# Edits to a minibinder against a Liagoraceae single-stranded DNA binding protein

The target is a single-stranded DNA binding protein from Liagoraceae.

Target sequence: MQTTILTIQISTFPKINPIKNEIIIFIKILNASKGLPYYYIKAKASGETGRNIANLYTKGDYIIVESYLKYDYKQRFNILVITREHPIFLSPL

Starting binder sequence: MSIKEMIAIAVDAIENPSIKGLDMTIDMGLDHLSEVYDDPDVSDGDIVRFFDLLFQMNRKLIALRNQ

Here is the predicted structure of the unmutated complex.
């Protein structure tokens, strides 16, 4: 399965579904060189990744994610499936 | 607030654009989507329409910042 590395801003508080063991957030995907959003999307994360996003980060935070796009045929738009999350170690200060 | 009211706010932000207004309306819109995306009474057409408005607001915002 092919994943892409993206820089995102978490734009909403995680909405947790404990039955599915997943969280839902809406995010901004950023152009790393320009620092501006170029895409807005619903994202989901399951298991440990979902718990980490819900517990270690919040609305407004910037993170790096490994992810892939999945088309939701019911809602008729793409969602981002986040498979791993990583903190951003900022520079310069 | 309903999705139709949020759509109207987004249209107004596009028609009367400013950097601060567009930024704020995008953030309001994402929060609203988080509240309503799983509400069975909210039509999928309105959600898709609103995503399109988010992209329109973003393009307008980038254009203003590049002036």
């Amino acid at each position: 399965m092919q994943t892409t590395i993206l820089t995102i801003q978490i734009s909403t508080f995680p909405k947790i579904n404990p039955i599915k063991n997943e969280i839902i957030i809406f995010i901004k995907i950023l152009n790393a060189s320009k620092g501006l959003p170029y895409y807005y999307i619903k994202a989901k994360a399951s298991g440990e990744t979902g718990r980490n996003i819900a517990n270690l980060y919040t609305k407004g935070d910037y993170i790096i994610v490994e992810s892939y796009l999945k088309y939701d045929y019911k809602q008729r738009f793409n969602i981002l499936v986040i498979t791993r999350e990583h903190p951003i170690f900022l520079s310069p200060l | 607030m309903s999705i139709k009211e949020m759509i109207a706010i987004a249209v107004d932000a596009i028609e009367n654009p400013s950097i601060k207004g567009l930024d704020m309306t995008i953030d309001m819109g994402l929060d609203h989507l988080s509240e309503v995306y799983d509400d069975p009474d909210v039509s999928d057409g309105d959600i898709v329409r609103f995503f399109d408005l988010l992209f329109q607001m973003n393009r307008k915002l980038i254009a203003l910042r590049n002036q």

All structures and binding outcomes described here are predicted by computation, and none comes from an experiment.

## Candidate 1: D27L

D27L is predicted to impair binding severely relative to the starting design, which serves as the parent until a candidate outranks it. Binder Asp27, in helix 2, forms a salt bridge with target Lys28. Leucine cannot pair with that charge, which may be why the candidate has no reliable placement on the target. The edit is dropped.

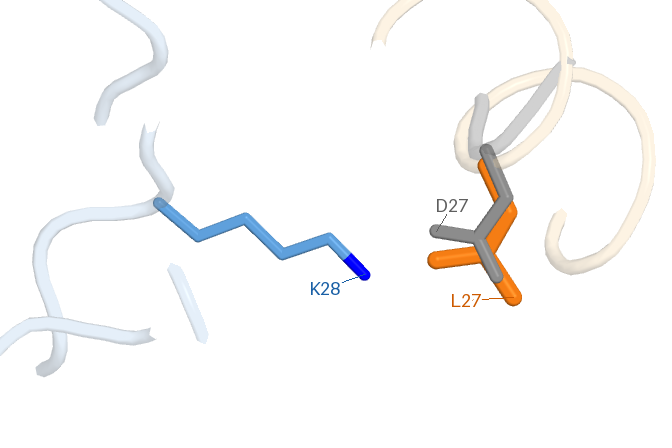
D27L near target Lys28, with the candidate overlaid on the parent's pose, the old side chain gray, the new one orange and the target residue blue. Throughout, dashed lines are the polar contacts of just the one model drawn; only those that persist from model to model count as bonds in the text.

## Candidate 2: D44Y+F51R

With D44Y+F51R, predicted affinity is far lower. In helix 3 of the parent, Asp44 grazes target Lys74 and Gln75, while Phe51 rests against target Phe26 and Phe77. No dependable pose emerges for the candidate. Burying a charged arginine among aromatic rings is plausibly costly, but the edits are not separated, and neither is kept.

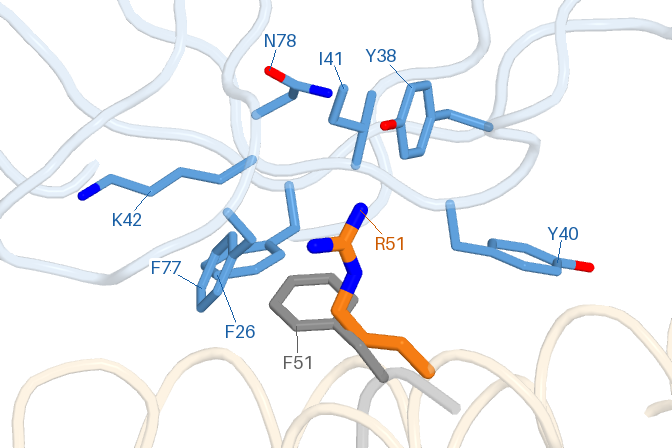
F51R among target residues including Phe26, Tyr40 and Phe77.

## Candidate 3: F51M+F55N

The F51M+F55N candidate is expected to be a stronger binder. In helix 3, Met51 retains the contact with target Phe26 and exchanges target Phe77 for Ile41. Binder Phe55 lies against target Tyr39 and Tyr40, whereas Asn55 touches Tyr39 and hydrogen-bonds to the Tyr40 backbone. Elsewhere, binder Asp27 switches from target Lys28 to Lys59, and binder Ile62 reaches target Tyr38. A flexible hydrophobe and a backbone-binding amide may suit this surface, though neither can be credited alone. This candidate becomes the parent.

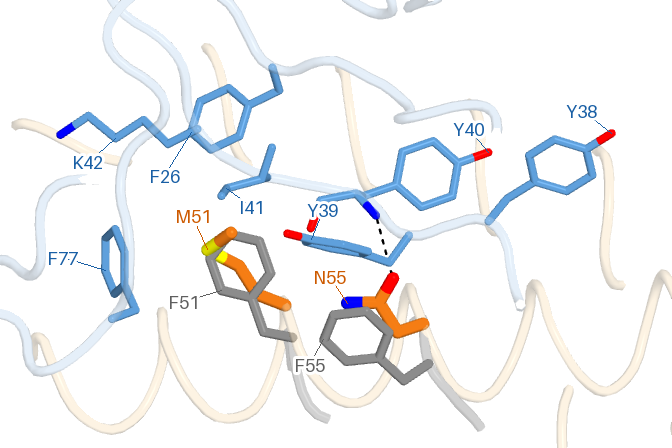
F51M+F55N with target Phe26, Tyr39, Tyr40, Ile41 and their neighbours.

## Candidate 4: D31W+M51L

D31W+M51L lowers predicted affinity sharply. In helix 2, the salt bridge from Asp31 to target Lys59 gives way to a tryptophan contact with target Phe13. Binder residue 51 moves from target Phe26 and Ile41 to Tyr40 and Phe77. The new packing apparently fails to repay what is lost, and the parent stands.

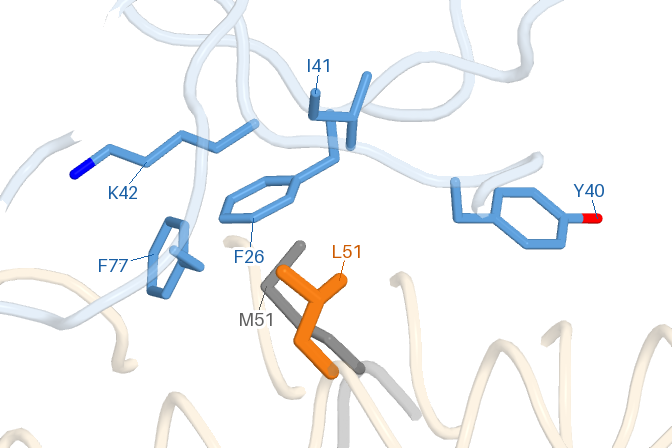
M51L beside target Phe26, Tyr40, Ile41, Lys42 and Phe77.

## Candidate 5: V48I+I62V

A weaker binder is expected from V48I+I62V. Both sites lie in helix 3. Ile48 keeps valine's contact with target Phe77 and adds target Arg76, but shortening Ile62 removes its steady contact with target Tyr38. Binder Asn58 also loses its hydrogen bond to the Tyr38 backbone, so loosening there may outweigh the added packing. Neither edit is retained.

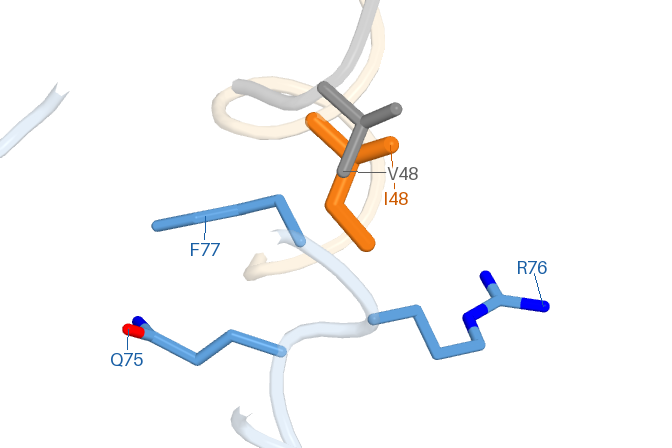
V48I next to target Gln75, Arg76 and Phe77.

## Candidate 6: I26L+D27Y

I26L+D27Y is predicted to impair binding greatly. In the parent's helix 2, Ile26 leans on target Tyr40 and Asp27 pairs with target Lys59. The candidate cannot be placed with confidence, so its contacts are unknown. Loss of the charge pair is a possible cause, as is the altered branching at position 26. The parent is unchanged.

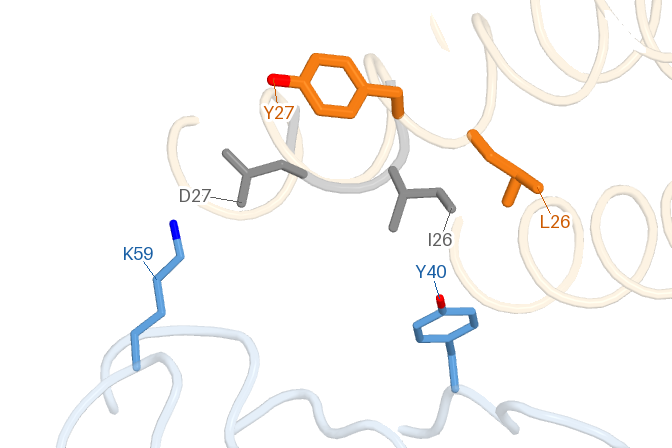
I26L+D27Y with target Tyr40 and Lys59.

## Candidate 7: I26H+D38N

Predicted affinity is much lower for I26H+D38N. Binder His26 touches target Tyr38 as well as Tyr40, but neutralizing Asp38, in the binder's loop, removes a salt bridge to target Lys15. The pose shifts, and although binder Ser34 now hydrogen-bonds to target Lys59, binder Asp27 and Asp31 lose their bridges to it. Weakened charge pairing may account for the result. Both edits are discarded.

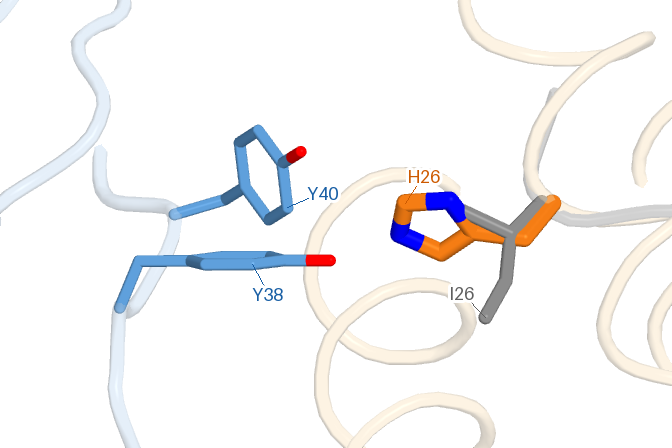
I26H near target Tyr38 and Tyr40, with the parent overlaid on the new pose.

## Candidate 8: M51L

M51L alone is expected to give a weaker binder. Leucine still meets target Phe26 but contacts target Phe77 in place of Ile41; its branched aliphatic shape may fit this site less well. The penalty is smaller than with D31W+M51L, suggesting that D31W adds a cost of its own. Met51 stays.

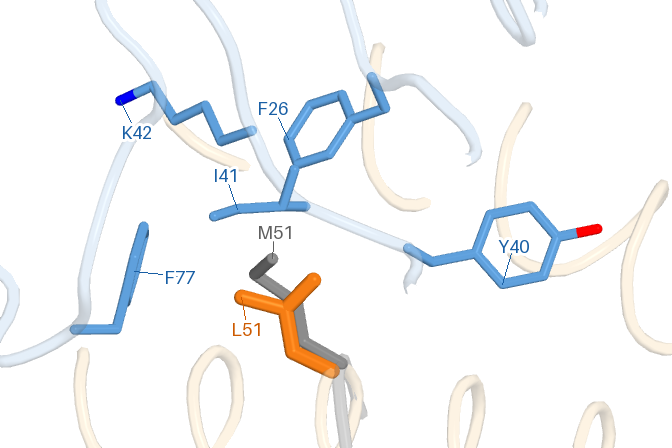
M51L amid target Phe26, Tyr40, Ile41, Lys42 and Phe77.

## Candidate 9: L30Y+Y37W

For L30Y+Y37W, predicted affinity falls steeply. The parent's Leu30, in helix 2, contacts target Ser11 and Tyr40, and its loop residue Tyr37 nestles among target Lys15, Ile24, Phe26 and Lys42. Both replacements are larger and may crowd these sites, though the candidate yields no trustworthy pose to confirm this. The pair is set aside.

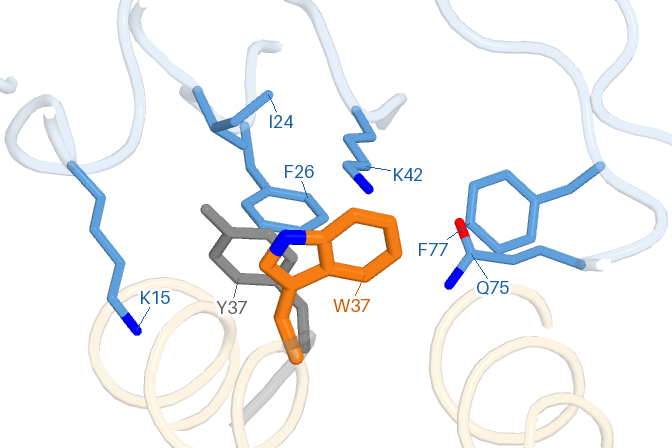
Y37W overlaid on the parent's pose, near target residues including Lys15, Ile24, Phe26 and Lys42.

## Candidate 10: L30V

The L30V candidate is expected to be a far weaker binder. Valine touches target Ser11 and Tyr40 just as leucine does, while binder Asp27 loses its salt bridge to target Lys59. The contacts at position 30 do not explain so large an effect; valine's shorter reach and lower helix propensity may contribute. Leu30 is retained.

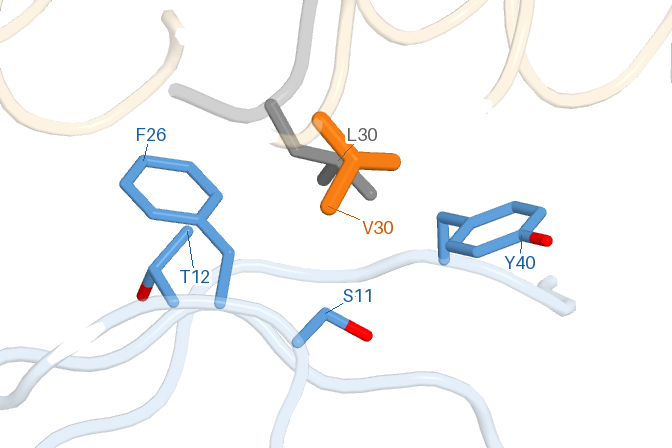
L30V with target Ser11, Thr12, Phe26 and Tyr40.

## Candidate 11: D44Q+N58V

D44Q+N58V gives a much lower predicted affinity. In helix 3, Gln44 still hydrogen-bonds to target Gln75, now through the backbone, and also touches target Arg76. Val58 lies against target Tyr38 and Tyr40 but lacks asparagine's hydrogen bond to the Tyr38 backbone. Binder Ile47 and Met51 separate from target Phe77 and Phe26, respectively, suggesting a less well seated helix. Neither edit goes forward.

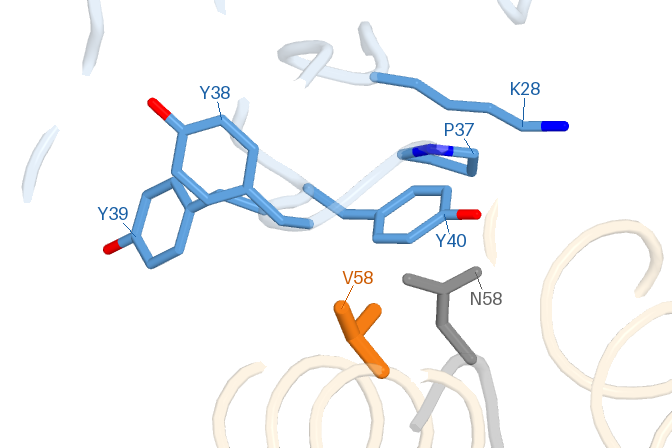
N58V beside target Lys28 and Pro37 through Tyr40.

## Candidate 12: I26A+D44Y

Binding is predicted to be greatly impaired by I26A+D44Y. Binder Ala26 only brushes target Tyr40, where isoleucine makes firm contact. Binder Tyr44 lies along target Lys74 and Gln75 without aspartate's hydrogen bond to Gln75. Contacts from binder Asn58 and Ile62 to target Tyr38 are lost too. Either edit could be responsible, and the parent remains.

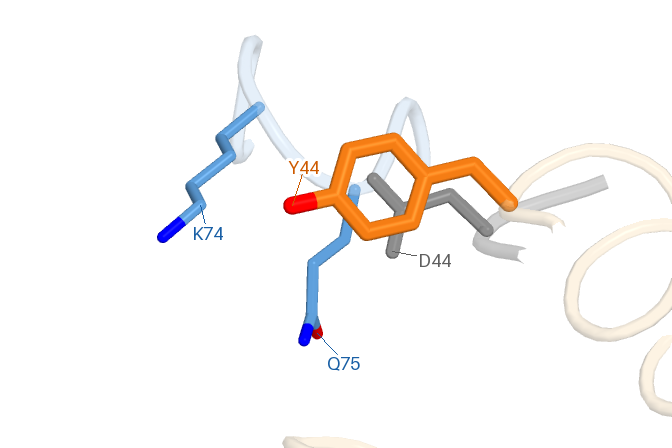
D44Y alongside target Lys74 and Gln75.

## Candidate 13: S34D+M51F

S34D+M51F is expected to make a much weaker binder. Ser34, in helix 2, sits against target Thr12, whereas aspartate only skims that residue and its surroundings. Binder Phe51 adds contacts with target Lys42 and Phe77, yet binder Asp27 loses target Lys59 and binder Tyr37 loses target Ile24. A carboxylate may fit poorly in serine's place, although this pair cannot establish that. It is not adopted.

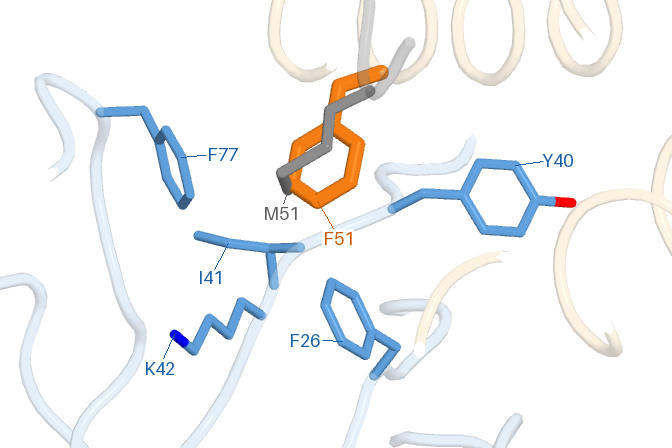
M51F with target Phe26, Tyr40, Ile41, Lys42 and Phe77.

## Candidate 14: V48S+L54V

With V48S+L54V, predicted affinity is far higher. In helix 3, Ser48 trades valine's contact with target Phe77 for a hydrogen bond to the backbone of target Gln75. Val54 settles against target Tyr40, which the parent's Leu54 hardly reaches. Binder Ser34, Asp44 and Met51 gain contacts with target Lys15, Lys74 and Tyr40, respectively, while some packing on target Ser11 and Tyr39 is lost. The smaller side chains may together let the helix sit closer. Both edits pass into the new parent.

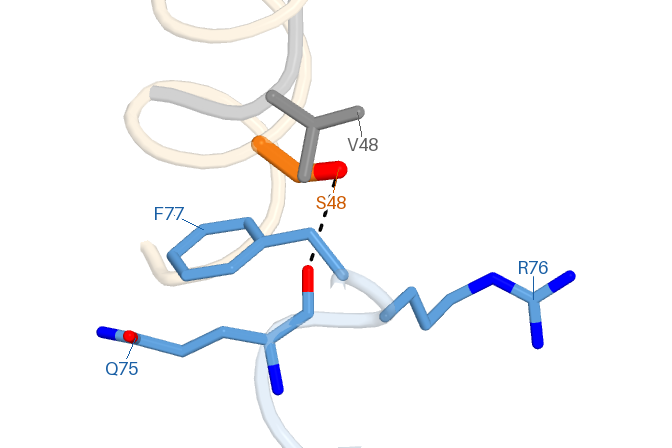
V48S near target Gln75, Arg76 and Phe77.

## Candidate 15: M51F

M51F leaves predicted affinity about the same. Methionine and phenylalanine both contact target Phe26, Tyr40, Ile41 and Phe77, although binder Ile47 and Val54 lose packing in the candidate. This tolerance points to S34D as the likelier liability in candidate 13, with the caveat that the parents differ. Met51 is kept.

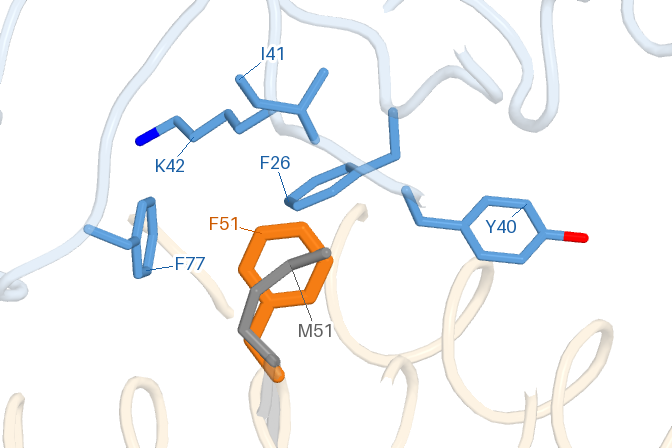
M51F surrounded by target Phe26, Tyr40, Ile41, Lys42 and Phe77.

## Candidate 16: D27L+N58E

The D27L+N58E candidate is expected to bind about as well as the parent. Binder Leu27 forfeits the bridge to target Lys59 and finds no stable partner. Binder Glu58 gives up the hydrogen bond to target Tyr38 but pairs with target Lys28 and touches target Tyr39 and Tyr40. The new bridge may offset the lost one, or this parent may depend less on Asp27 than the starting design does. The edits are not carried forward.

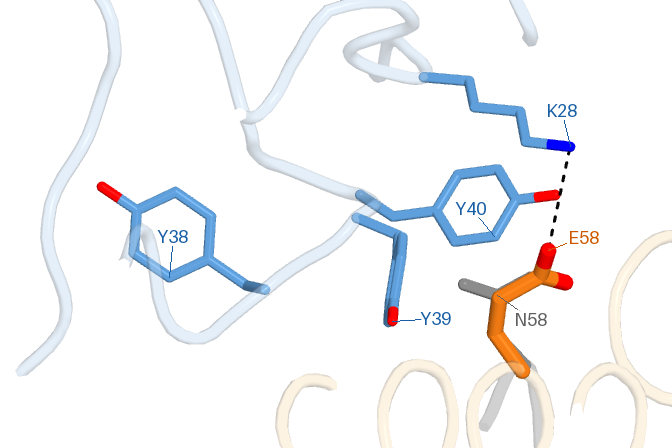
N58E with target Lys28, Tyr38, Tyr39 and Tyr40.

## Candidate 17: F50L

F50L is predicted to improve binding. Neither side chain at this helix 3 position makes lasting contact with the target, and binder Met51 loses its contact with target Ile41. The contacts do not explain the gain; altered packing within the binder is one possibility. The candidate becomes the parent.

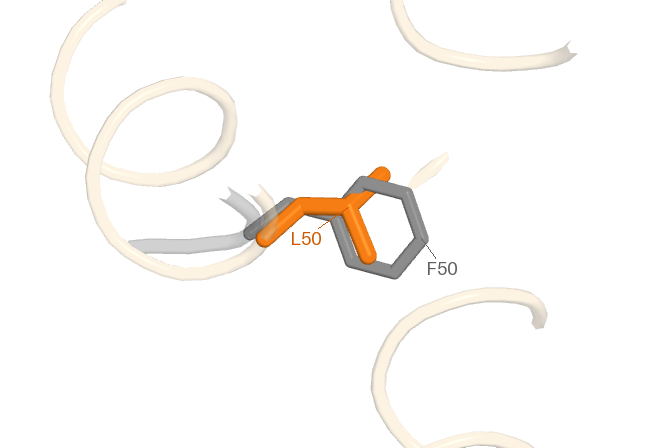
F50L, with no target residue close enough to be drawn.

## Candidate 18: S48Y+N55L

Predicted affinity is essentially unchanged by S48Y+N55L. Ser48 touches the target only lightly in this parent, whereas Tyr48 rests on target Arg76. Binder Leu55 stays against target Tyr40 but cannot hydrogen-bond to its backbone as asparagine does, and binder Asp44 loses its hydrogen bond to target Gln75. Added packing may balance these losses. The parent is retained.

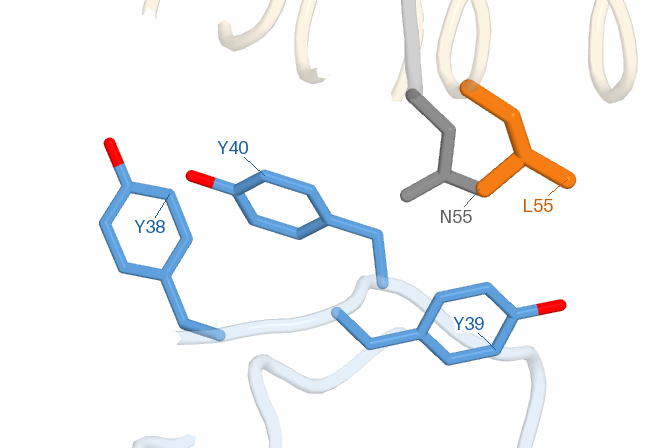
N55L beside target Tyr38, Tyr39 and Tyr40.

## Final design: V48S+F50L+F51M+L54V+F55N

The best design overall is candidate 17, which incorporates the edits of candidates 3 and 14. Its predicted affinity is far higher than that of the starting design, and its interface is modelled with confidence.

Final binder sequence: MSIKEMIAIAVDAIENPSIKGLDMTIDMGLDHLSEVYDDPDVSDGDISRLMDLVNQMNRKLIALRNQ

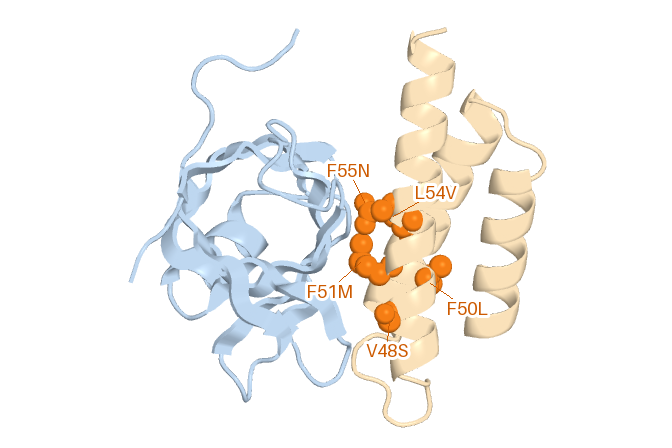
The whole final complex, with the target pale blue, the binder pale orange and side chains that differ from the start shown as orange spheres.

## What the target wants from a binder

The predictions favor hydrophobic cover over target Phe26, Tyr40 and Phe77, supplied by binder Ile26, Leu30, Leu33, Tyr37, Ile47, Met51 and Val54. Shape matters: leucine is strongly preferred to valine at position 30, and at position 51 phenylalanine can match methionine while leucine falls short.

Around this patch, they favor acidic residues facing the target's lysines: binder Asp27 and Asp31 for Lys59, Asp38 for Lys15, and Asp44 for Lys74. Removing Asp27 is tolerated only in the candidate that also gains Glu58. Small Ser34 sits against target Thr12 and Phe26. Along helix 3, the favored combinations are Ser48 with Val54, and Met51 with an Asn55 that bonds to the target backbone, although Tyr48 with Leu55 is tolerated. Leucine is preferred to phenylalanine at position 50, away from the interface.

The predictions argue against giving up salt bridges without replacement, placing charge at binder positions 34 or 51, enlarging Leu30 and Tyr37 together, and replacing Ile26. These cautions rest mostly on paired edits, so the share of each position remains uncertain.